# Fitting a nanobody to a Rhizobium DUF982 protein

The nanobody studied here covers a largely helical surface of a DUF982 domain-containing protein from Rhizobium. Two helical stretches present leucines, an alanine and a tyrosine among polar and charged side chains, and a loop between them carries a tryptophan and acidic residues. All structures and outcomes below are a model's predictions, plausible but untested by experiment.

Target sequence: MAQWWSKPVIVETRKTGDRLVISNSERAAEYMLSEWPTLEDGQAYKAAQKALQQSHDGKLEAEKAREAFLAALAEGEVFVFDE

Starting nanobody: QVQLQESGGGLVQPGGSLRLSCAASGFTFSVLAEYWVRQAPEKGLEWVSTIIAGRGKIYYKDSVKGRFTVSRDNAKNTLYLQMNSLKPEDAAQYYCAKSLFLIDPDEISDELFDYRGQGTQVTVSS

The predicted pose of the binder on its target:
């Protein structure tokens, strides 16, 4: 439970019409490496990578990593779907 | 078991070239960021290059741009670092490393990598 988010984040992928359900830091990190639709060197992008890693290592609460991931998505103008 | 093995280090004169190899074995092929890092005597770990192969992105430390080139042989599961125009400041133990995460070059430390090899020594005589 420490790794899982209470509310998933549903995002677009590089393929039109595809959606991904992201519920933990490891899946978010995978998305940010493989599916990120824009340039990935913004301040919020970097902060999210750090927060996801800290959460993976047990050094940050999972919900804090989720918040950082959402901020990166907003910075990258990635559409987040409603549940 | 996952292993990374660097090779290709040696002694060269300033202006010389070396090609380092990083052979990987035991990976189940998850998405990972790949790195070249180095450590000189009495210095901390220094970032050299980041490779996001799945997206075709490669980043270099400014001081090595134009001199160092990363390449990959997917059939051999081997990462390469071609080092040209070597300088005394490039002398170091070179490591390849991998992580689930894209690590900030300014915050590189050994504990942040999920996998790291034993390294190969590059010595540049003057």
């Amino acid at each position: 439970m420490a790794q899982w988010w209470s509310k998933p984040v549903i995002v677009e992928t590089r393929k039109t019409g595809d959606r991904l359900v992201i519920s933990n830091s490891e899946r978010a990190a995978e998305y940010m490496l493989s599916e990120w639709p824009t340039l990935e060197d913004g301040q919020a992008y970097k902060a999210a990578q750090k927060a996801l890693q800290q959460s993976h290592d047990g050094k940050l609460e999972a919900e804090k990593a989720r918040e950082a991931f959402l901020a990166a998505l907003a910075e990258g103008e990635v559409f987040v779907f409603d549940e | 078991q996952v292993q990374l093995q660097e090779s290709g280090g040696g002694l060269v004169q300033p202006g010389g070239s070396l090609r380092l190899s990083c052979a990987a074995s035991g990976f189940t092929f998850s998405v990972l960021a790949e790195y070249w890092v180095r450590q000189a005597p009495e210095k901390g770990l220094e970032w050299v290059s980041t490779i996001i192969a799945g997206r075709g992105k490669i980043y270099y430390k400014d001081s090595v741009k134009g001199r160092f080139t990363v390449s990959r042989d997917n059939a051999k599961n081997t990462l390469y670092l071609q080092m040209n125009s070597l300088k005394p400041e490039d002398a170091a133990q070179y490591y390849c490393a991998k992580s689930l995460f894209l690590i900030d070059p300014d915050e590189i430390s050994d504990e942040l990598f999920d996998y790291r090899g034993q390294g190969t020594q590059v010595t540049v005589s003057s």

Numbering is sequential along each chain, with no antibody scheme. Target residues are marked as such, and all others belong to the binder. Each variant is built from, and compared with, the parent sequence, meaning the best design so far.

## 1. What does L32F/L102E do?

With L32F/L102E, computed binding goes down sharply. In the parent sequence, L32 in CDR1 grazes target L33, while L102 in CDR3 rests against target Y45 and Q49. The swaps add bulk at one site and charge at the other, but the variant has no reliable bound structure to explain the loss.

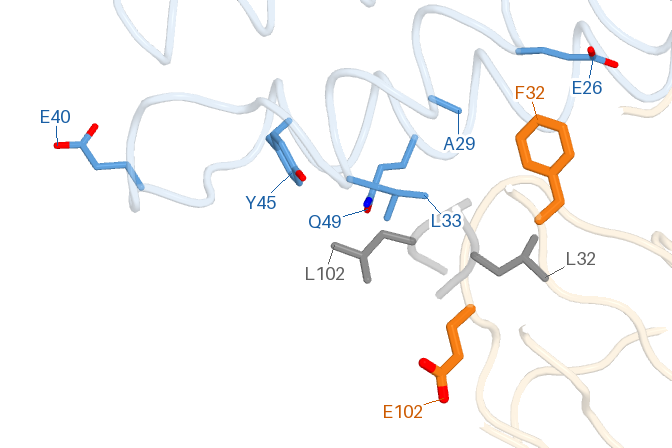
L32F/L102E near target L33, Y45 and Q49, with old side chains in gray, new ones in orange and target residues in blue. In every panel, a dashed line is a polar contact in that particular model; the text goes by what most predictions agree on, which may be fewer bonds.

## 2. How does A33V/L100Q fare?

A33V/L100Q leaves predicted affinity about level, and the parent sequence stays. Valine in CDR1 leans on target L33 as alanine does. Glutamine in CDR3, like leucine, only skims target E26, A29, L33 and H56.

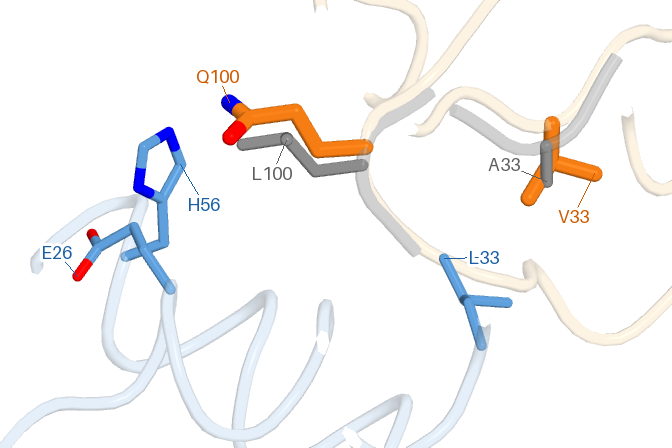
A33V/L100Q beside target E26, L33 and H56.

## 3. What follows from L100N/F101N?

L100N/F101N is predicted to weaken binding greatly, and the variant cannot be placed with confidence. L100 makes only light contact, but its CDR3 neighbor F101 nestles against target A29, L52, Q53 and H56. A small, polar asparagine probably cannot replace that ring, though the two swaps are not separated.

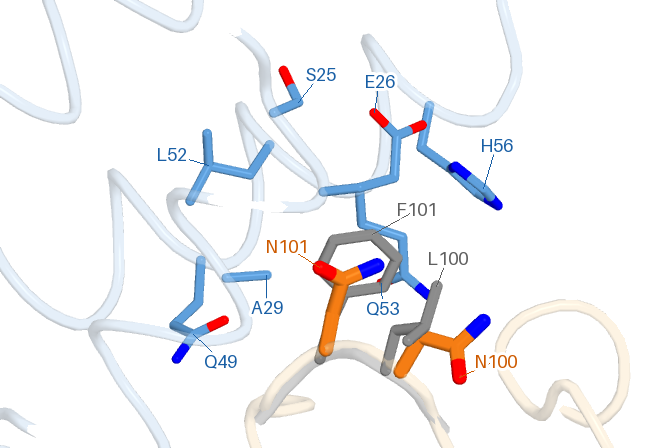
L100N/F101N laid onto the parent's pose, with target A29, L52, Q53 and H56.

## 4. How does R55D/L100S compare?

R55D/L100S underperforms badly in silico, with no dependable pose. R55 in CDR2 lies along target L33 and W36, hydrogen-bonds to the backbone of target W36 and T38, and pairs with target E40. Aspartate is short and oppositely charged, so it plausibly forfeits these contacts. The serine at 100 may also contribute.

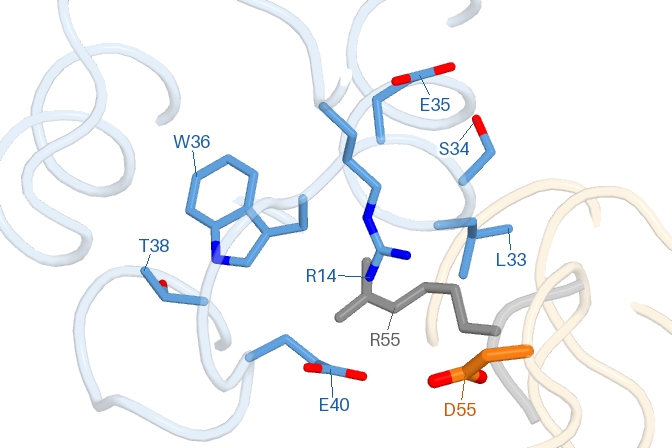
R55D superimposed on the parent's pose, near target L33, W36, T38 and E40.

## 5. What happens with L102T/D114Q?

Predicted affinity falls steeply with L102T/D114Q, and the bound arrangement is uncertain. Threonine may be too short to cover target Y45 and Q49 as leucine does. D114 in CDR3 only brushes target H56, but losing its charge could matter too.

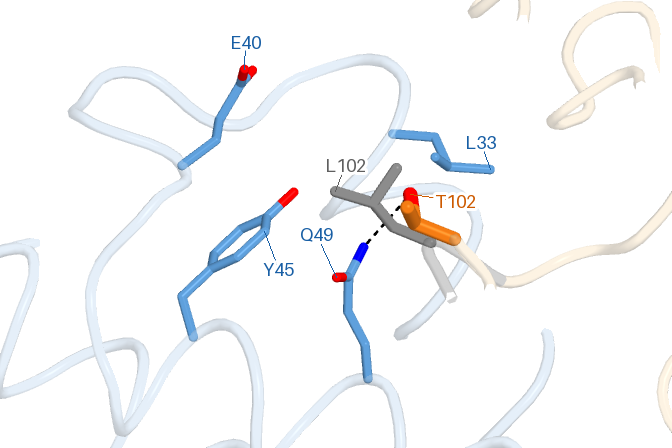
L102T with target L33, E40, Y45 and Q49.

## 6. What is the effect of V31M/F101N?

V31M/F101N is computed to be highly unfavorable, and no convincing complex emerges. V31 in CDR1 sits against target E30, L33 and S34, where methionine would need more room. The recurrence of F101N in a large loss casts suspicion on removing the ring, without isolating it.

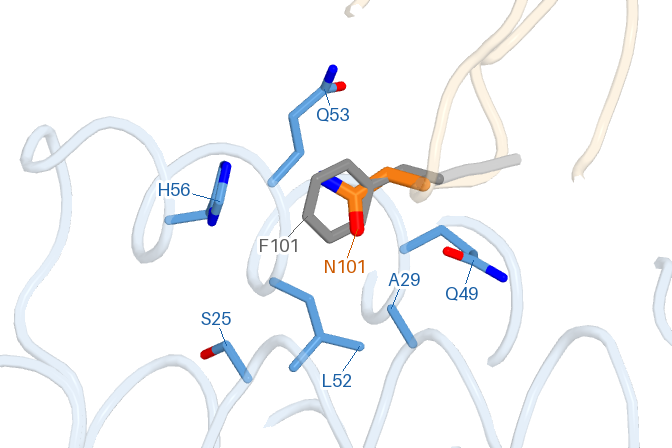
F101N overlaid on the parent's pose, among target A29, L52, Q53 and H56.

## 7. How does V31T/L102E fare?

Computed binding goes up with V31T/L102E, which becomes the parent sequence. T31 touches target E30, L33 and S34 more lightly than valine. E102 keeps leucine's packing against target Y45 and Q49 and its backbone hydrogen bond to the latter. It also adds a hydrogen bond to target Y45, despite the nearby negative charge of target D41. Elsewhere, R55 gains a hydrogen bond to that tyrosine, and K57 settles against target L39.

Glutamate may suit this site because its carbon stem packs while its tip accepts a hydrogen bond. Yet the same swap appears in variant 1, so its partner evidently matters.

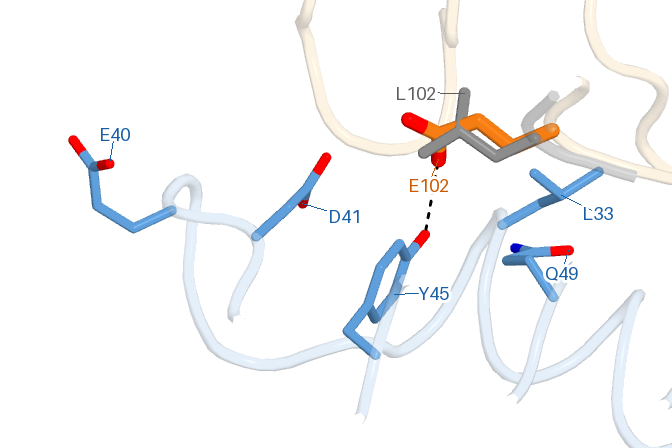
L102E beside target D41, Y45 and Q49.

## 8. What does A33M/K57L do?

A33M/K57L is predicted to weaken binding severely, leaving no trustworthy pose. K57 in CDR2 packs against target L39, hydrogen-bonds to its backbone and forms a salt bridge with target D41. Leucine can make neither polar contact, and methionine at 33 may crowd target L33.

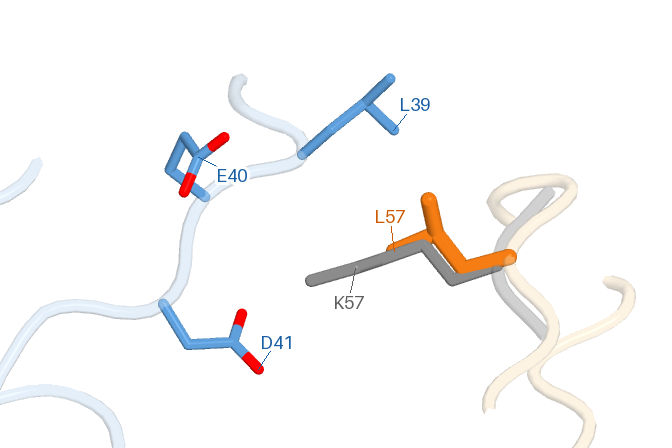
K57L laid onto the parent's pose, by target L39, E40 and D41.

## 9. How does L100K/F101M compare?

L100K/F101M underperforms by a wide margin in silico. K100 gains a salt bridge with target E26, and M101 reaches the ring's former partners plus target S25. R55 gains a bond to the backbone of target L39, while E102 loses its bond to target Y45. These contacts alone hardly explain the drop, though flexible methionine may fill the site less well than a flat ring.

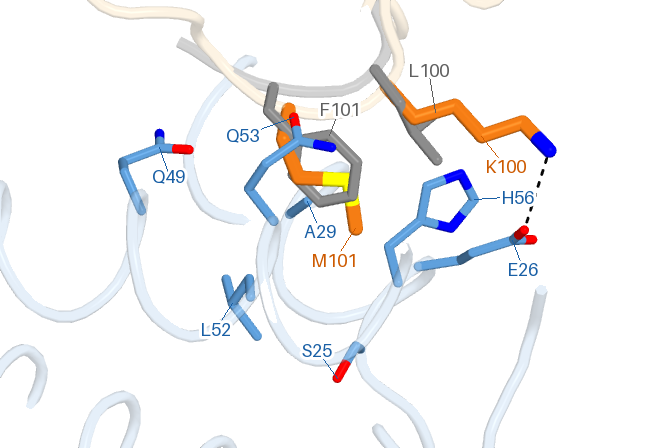
L100K/F101M with target E26, A29, L52, Q53 and H56.

## 10. What happens with T31F/A33D?

Predicted affinity falls far with T31F/A33D, and the binder's placement becomes unreliable. Aspartate would put a charge against the nonpolar target L33, where alanine sits. Phenylalanine adds a large ring where threonine just reaches target E30, L33 and S34. Either could be responsible.

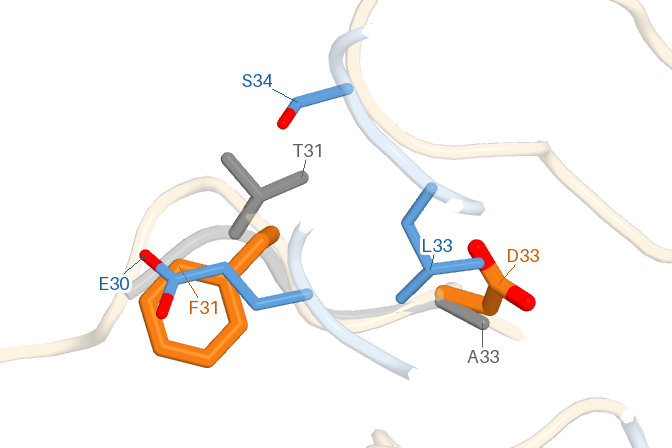
T31F/A33D overlaid on the parent's pose, facing target E30, L33 and S34.

## 11. What follows from G54L/L100Q?

G54L/L100Q is computed to be favorable, and both swaps are carried forward. In CDR2, leucine packs against target S34, which glycine scarcely reaches. Q100 turns a glancing contact into a hydrogen bond with target H56, and R55 gains one to the backbone of target M32. L100Q makes no such bond in variant 2, so its value may depend on its surroundings.

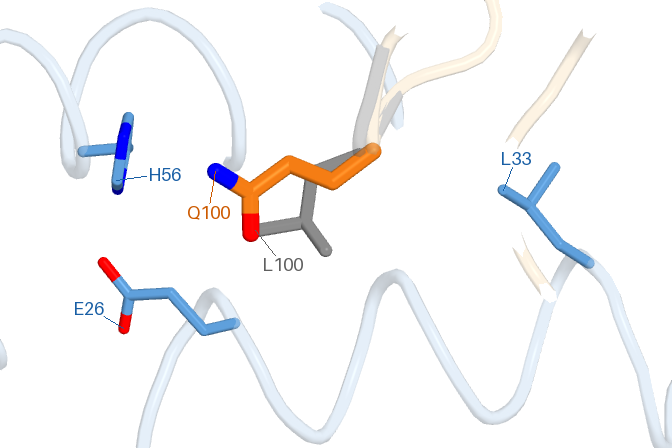
L100Q near target E26, L33 and H56.

## 12. What is the effect of E102L/I108V?

With E102L/I108V, computed binding goes down markedly. The restored leucine packs against target L33, Y45 and Q49 but cannot hydrogen-bond to the tyrosine. R55 loses its bonds to target Y45 and M32 while gaining one to the backbone of target W36, and L54 leaves target S34. Position 108 has no lasting target contact in either form, which suggests that the polar network around E102 is the more important loss.

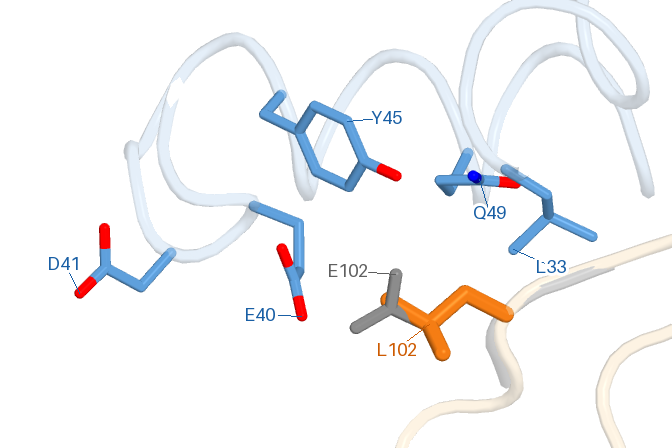
E102L among target L33, D41, Y45 and Q49.

## 13. How does R55M/I103Q fare?

R55M/I103Q is computed to be strongly unfavorable, with no credible bound structure. Methionine might mimic arginine's packing against target L33, W36 and Y45, but not its hydrogen bonds to target M32, T38 and Y45. I103 in CDR3 merely grazes target Q53, making R55M the likelier cause.

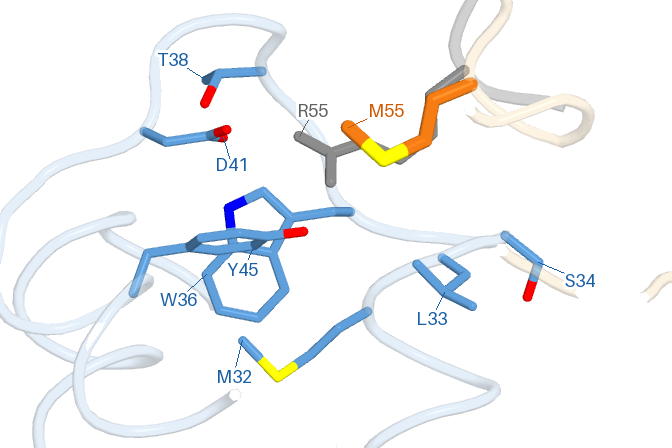
R55M superimposed on the parent's pose, with target M32, W36, T38 and Y45.

## 14. What does K57Y/S99Y do?

K57Y/S99Y is predicted to weaken binding substantially. Y57 stays against target L39 and hydrogen-bonds to its backbone, and Y99 in CDR3 adds packing against target Q53. However, target D41 loses both its salt bridge with K57 and its hydrogen bond with Y59, and R55 releases the backbone of target M32. The added aromatic surface apparently fails to repay these polar losses.

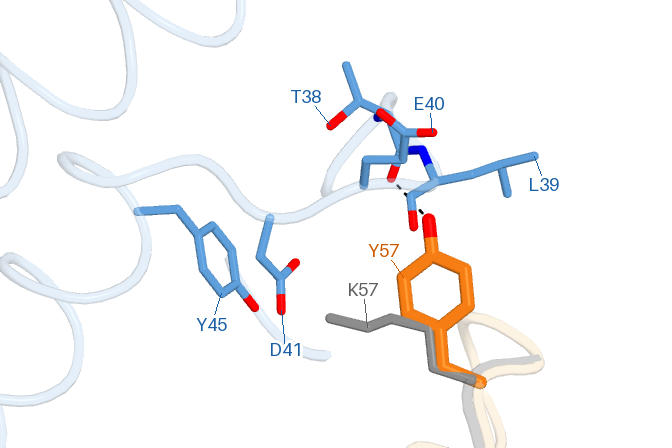
K57Y beside target L39, E40 and D41.

## 15. What happens with I52A/Q100S?

Predicted affinity falls sharply with I52A/Q100S. Alanine in CDR2 gives up isoleucine's close fit against target L33, and serine loses glutamine's hydrogen bond to target H56. R55 also sheds contacts with target M32, W36 and T38. Shortening both side chains seems to loosen the interface, despite new contacts from K57, Y59 and E102.

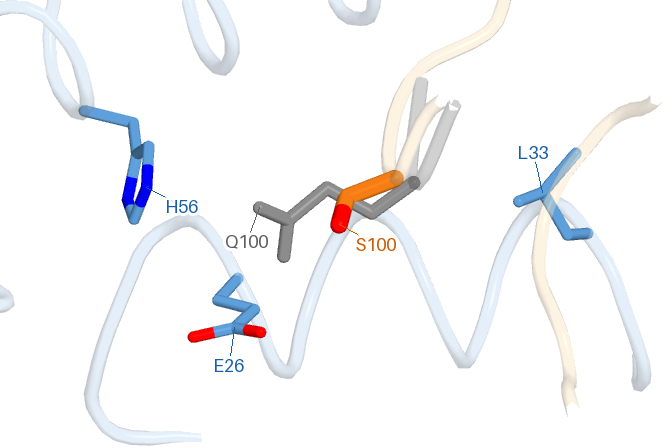
Q100S with target E26, L33 and H56.

## 16. How does L32F/A53H compare?

L32F/A53H outperforms the parent sequence in silico and replaces it. F32, like leucine, only brushes target L33, and position 53 in CDR2 has no persistent target contact before or after. T31 shifts its packing from target E30 to target L33, and Y59 loses its bond to target D41. The contacts do not explain the gain. Since L32F also appears in variant 1, any benefit from it probably depends on context.

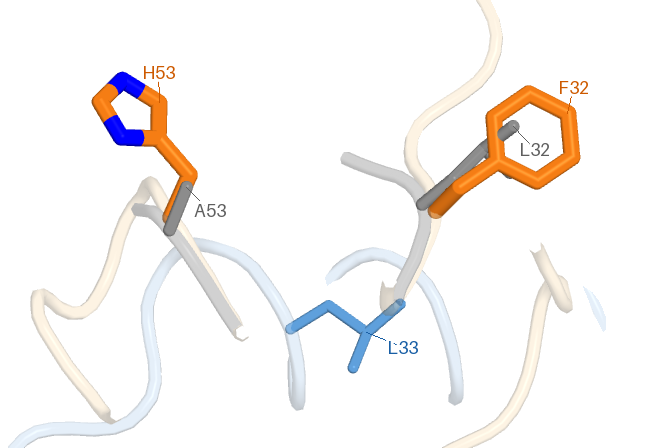
L32F/A53H shown with target L33.

## 17. What follows from F101S/I103V?

Computed binding goes down steeply with F101S/I103V, and the pose is left in doubt. Valine trims a side chain that hardly meets target Q53, whereas serine removes the ring covering target A29, L52, Q53 and H56. The ring is the more plausible loss, in line with the other swaps at 101.

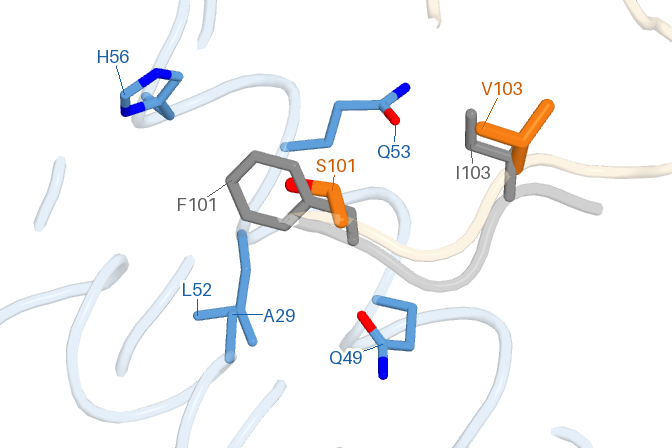
F101S/I103V laid onto the parent's pose, near target A29, L52, Q53 and H56.

## 18. What is the effect of L54I/R55F?

L54I/R55F underperforms heavily in silico and yields no reliable complex. Phenylalanine offers packing surface but cannot reproduce arginine's hydrogen bonds to target Y45 and the backbone of target M32 and T38. Isoleucine, branched nearer the backbone than leucine, may also fit differently against target S34.

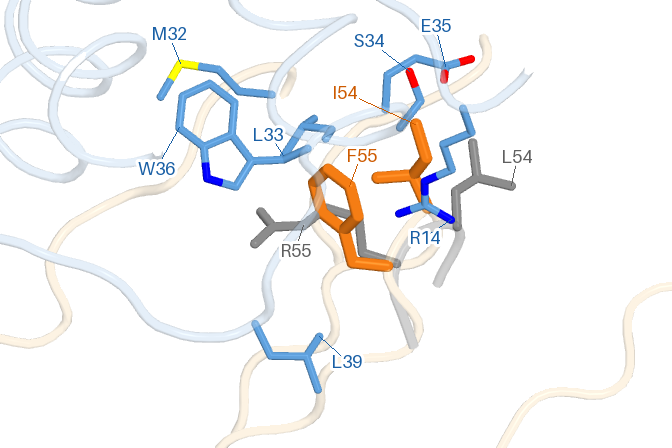
L54I/R55F overlaid on the parent's pose, by target M32, L33, S34 and W36.

## 19. How does I103T/E107W fare?

Predicted affinity falls with I103T/E107W, so the parent sequence stays. E107 in CDR3 forms a salt bridge with target K50, whereas tryptophan finds no stable partner. T103 skims target Q53 much as isoleucine does. T31 and A33 lose their packing against target L33, although T31 regains target E30 and the backbone of L112 bonds to target Q53. The missing charge pair is a likely contributor.

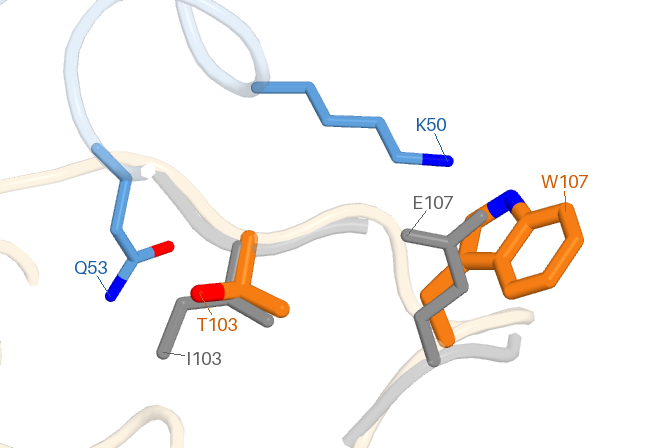
I103T/E107W with target K50 and Q53.

## Which design comes out ahead?

The best design is variant 16, carrying V31T/L32F/A53H/G54L/L100Q/L102E. It far outperforms the starting nanobody in silico, and its interface is predicted with confidence.

Final nanobody: QVQLQESGGGLVQPGGSLRLSCAASGFTFSTFAEYWVRQAPEKGLEWVSTIIHLRGKIYYKDSVKGRFTVSRDNAKNTLYLQMNSLKPEDAAQYYCAKSQFEIDPDEISDELFDYRGQGTQVTVSS

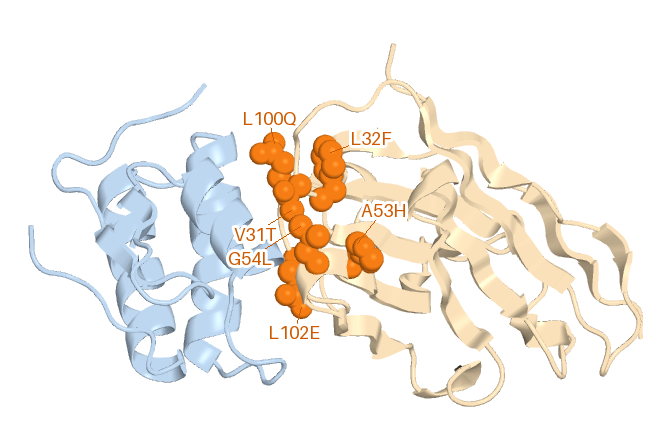
The whole final complex, with the target in pale blue, the binder in pale orange and side chains that differ from the start as orange spheres.

## What does this target want from a binder?

Every variant pairs two swaps, so preferences at single positions are inferences.

In CDR2, the predictions favor arginine at 55, long enough to pack against target L33, S34, W36 and Y45 while hydrogen-bonding to the target's backbone and tyrosine. They also favor lysine at 57 opposite target D41 and leucine at 54 against target S34. Target L33 is best covered by nonpolar I52 together with small CDR1 side chains: threonine at 31 and alanine at 33, where valine also appears tolerated.

In CDR3, they favor phenylalanine at 101 against target A29, L52, Q53 and H56. Glutamate at 102 both packs against and hydrogen-bonds to target Y45, and glutamate at 107 pairs with target K50. Glutamine suits 100, though its bond to target H56 is not a steady feature.

The predictions argue against replacing R55 or F101, even with other large side chains, against removing the charges at 57 and 107, and against bulky or charged substitutes at 31 and 33. Extra contacts alone do not ensure higher predicted affinity, and the same swap can fare differently beside different partners.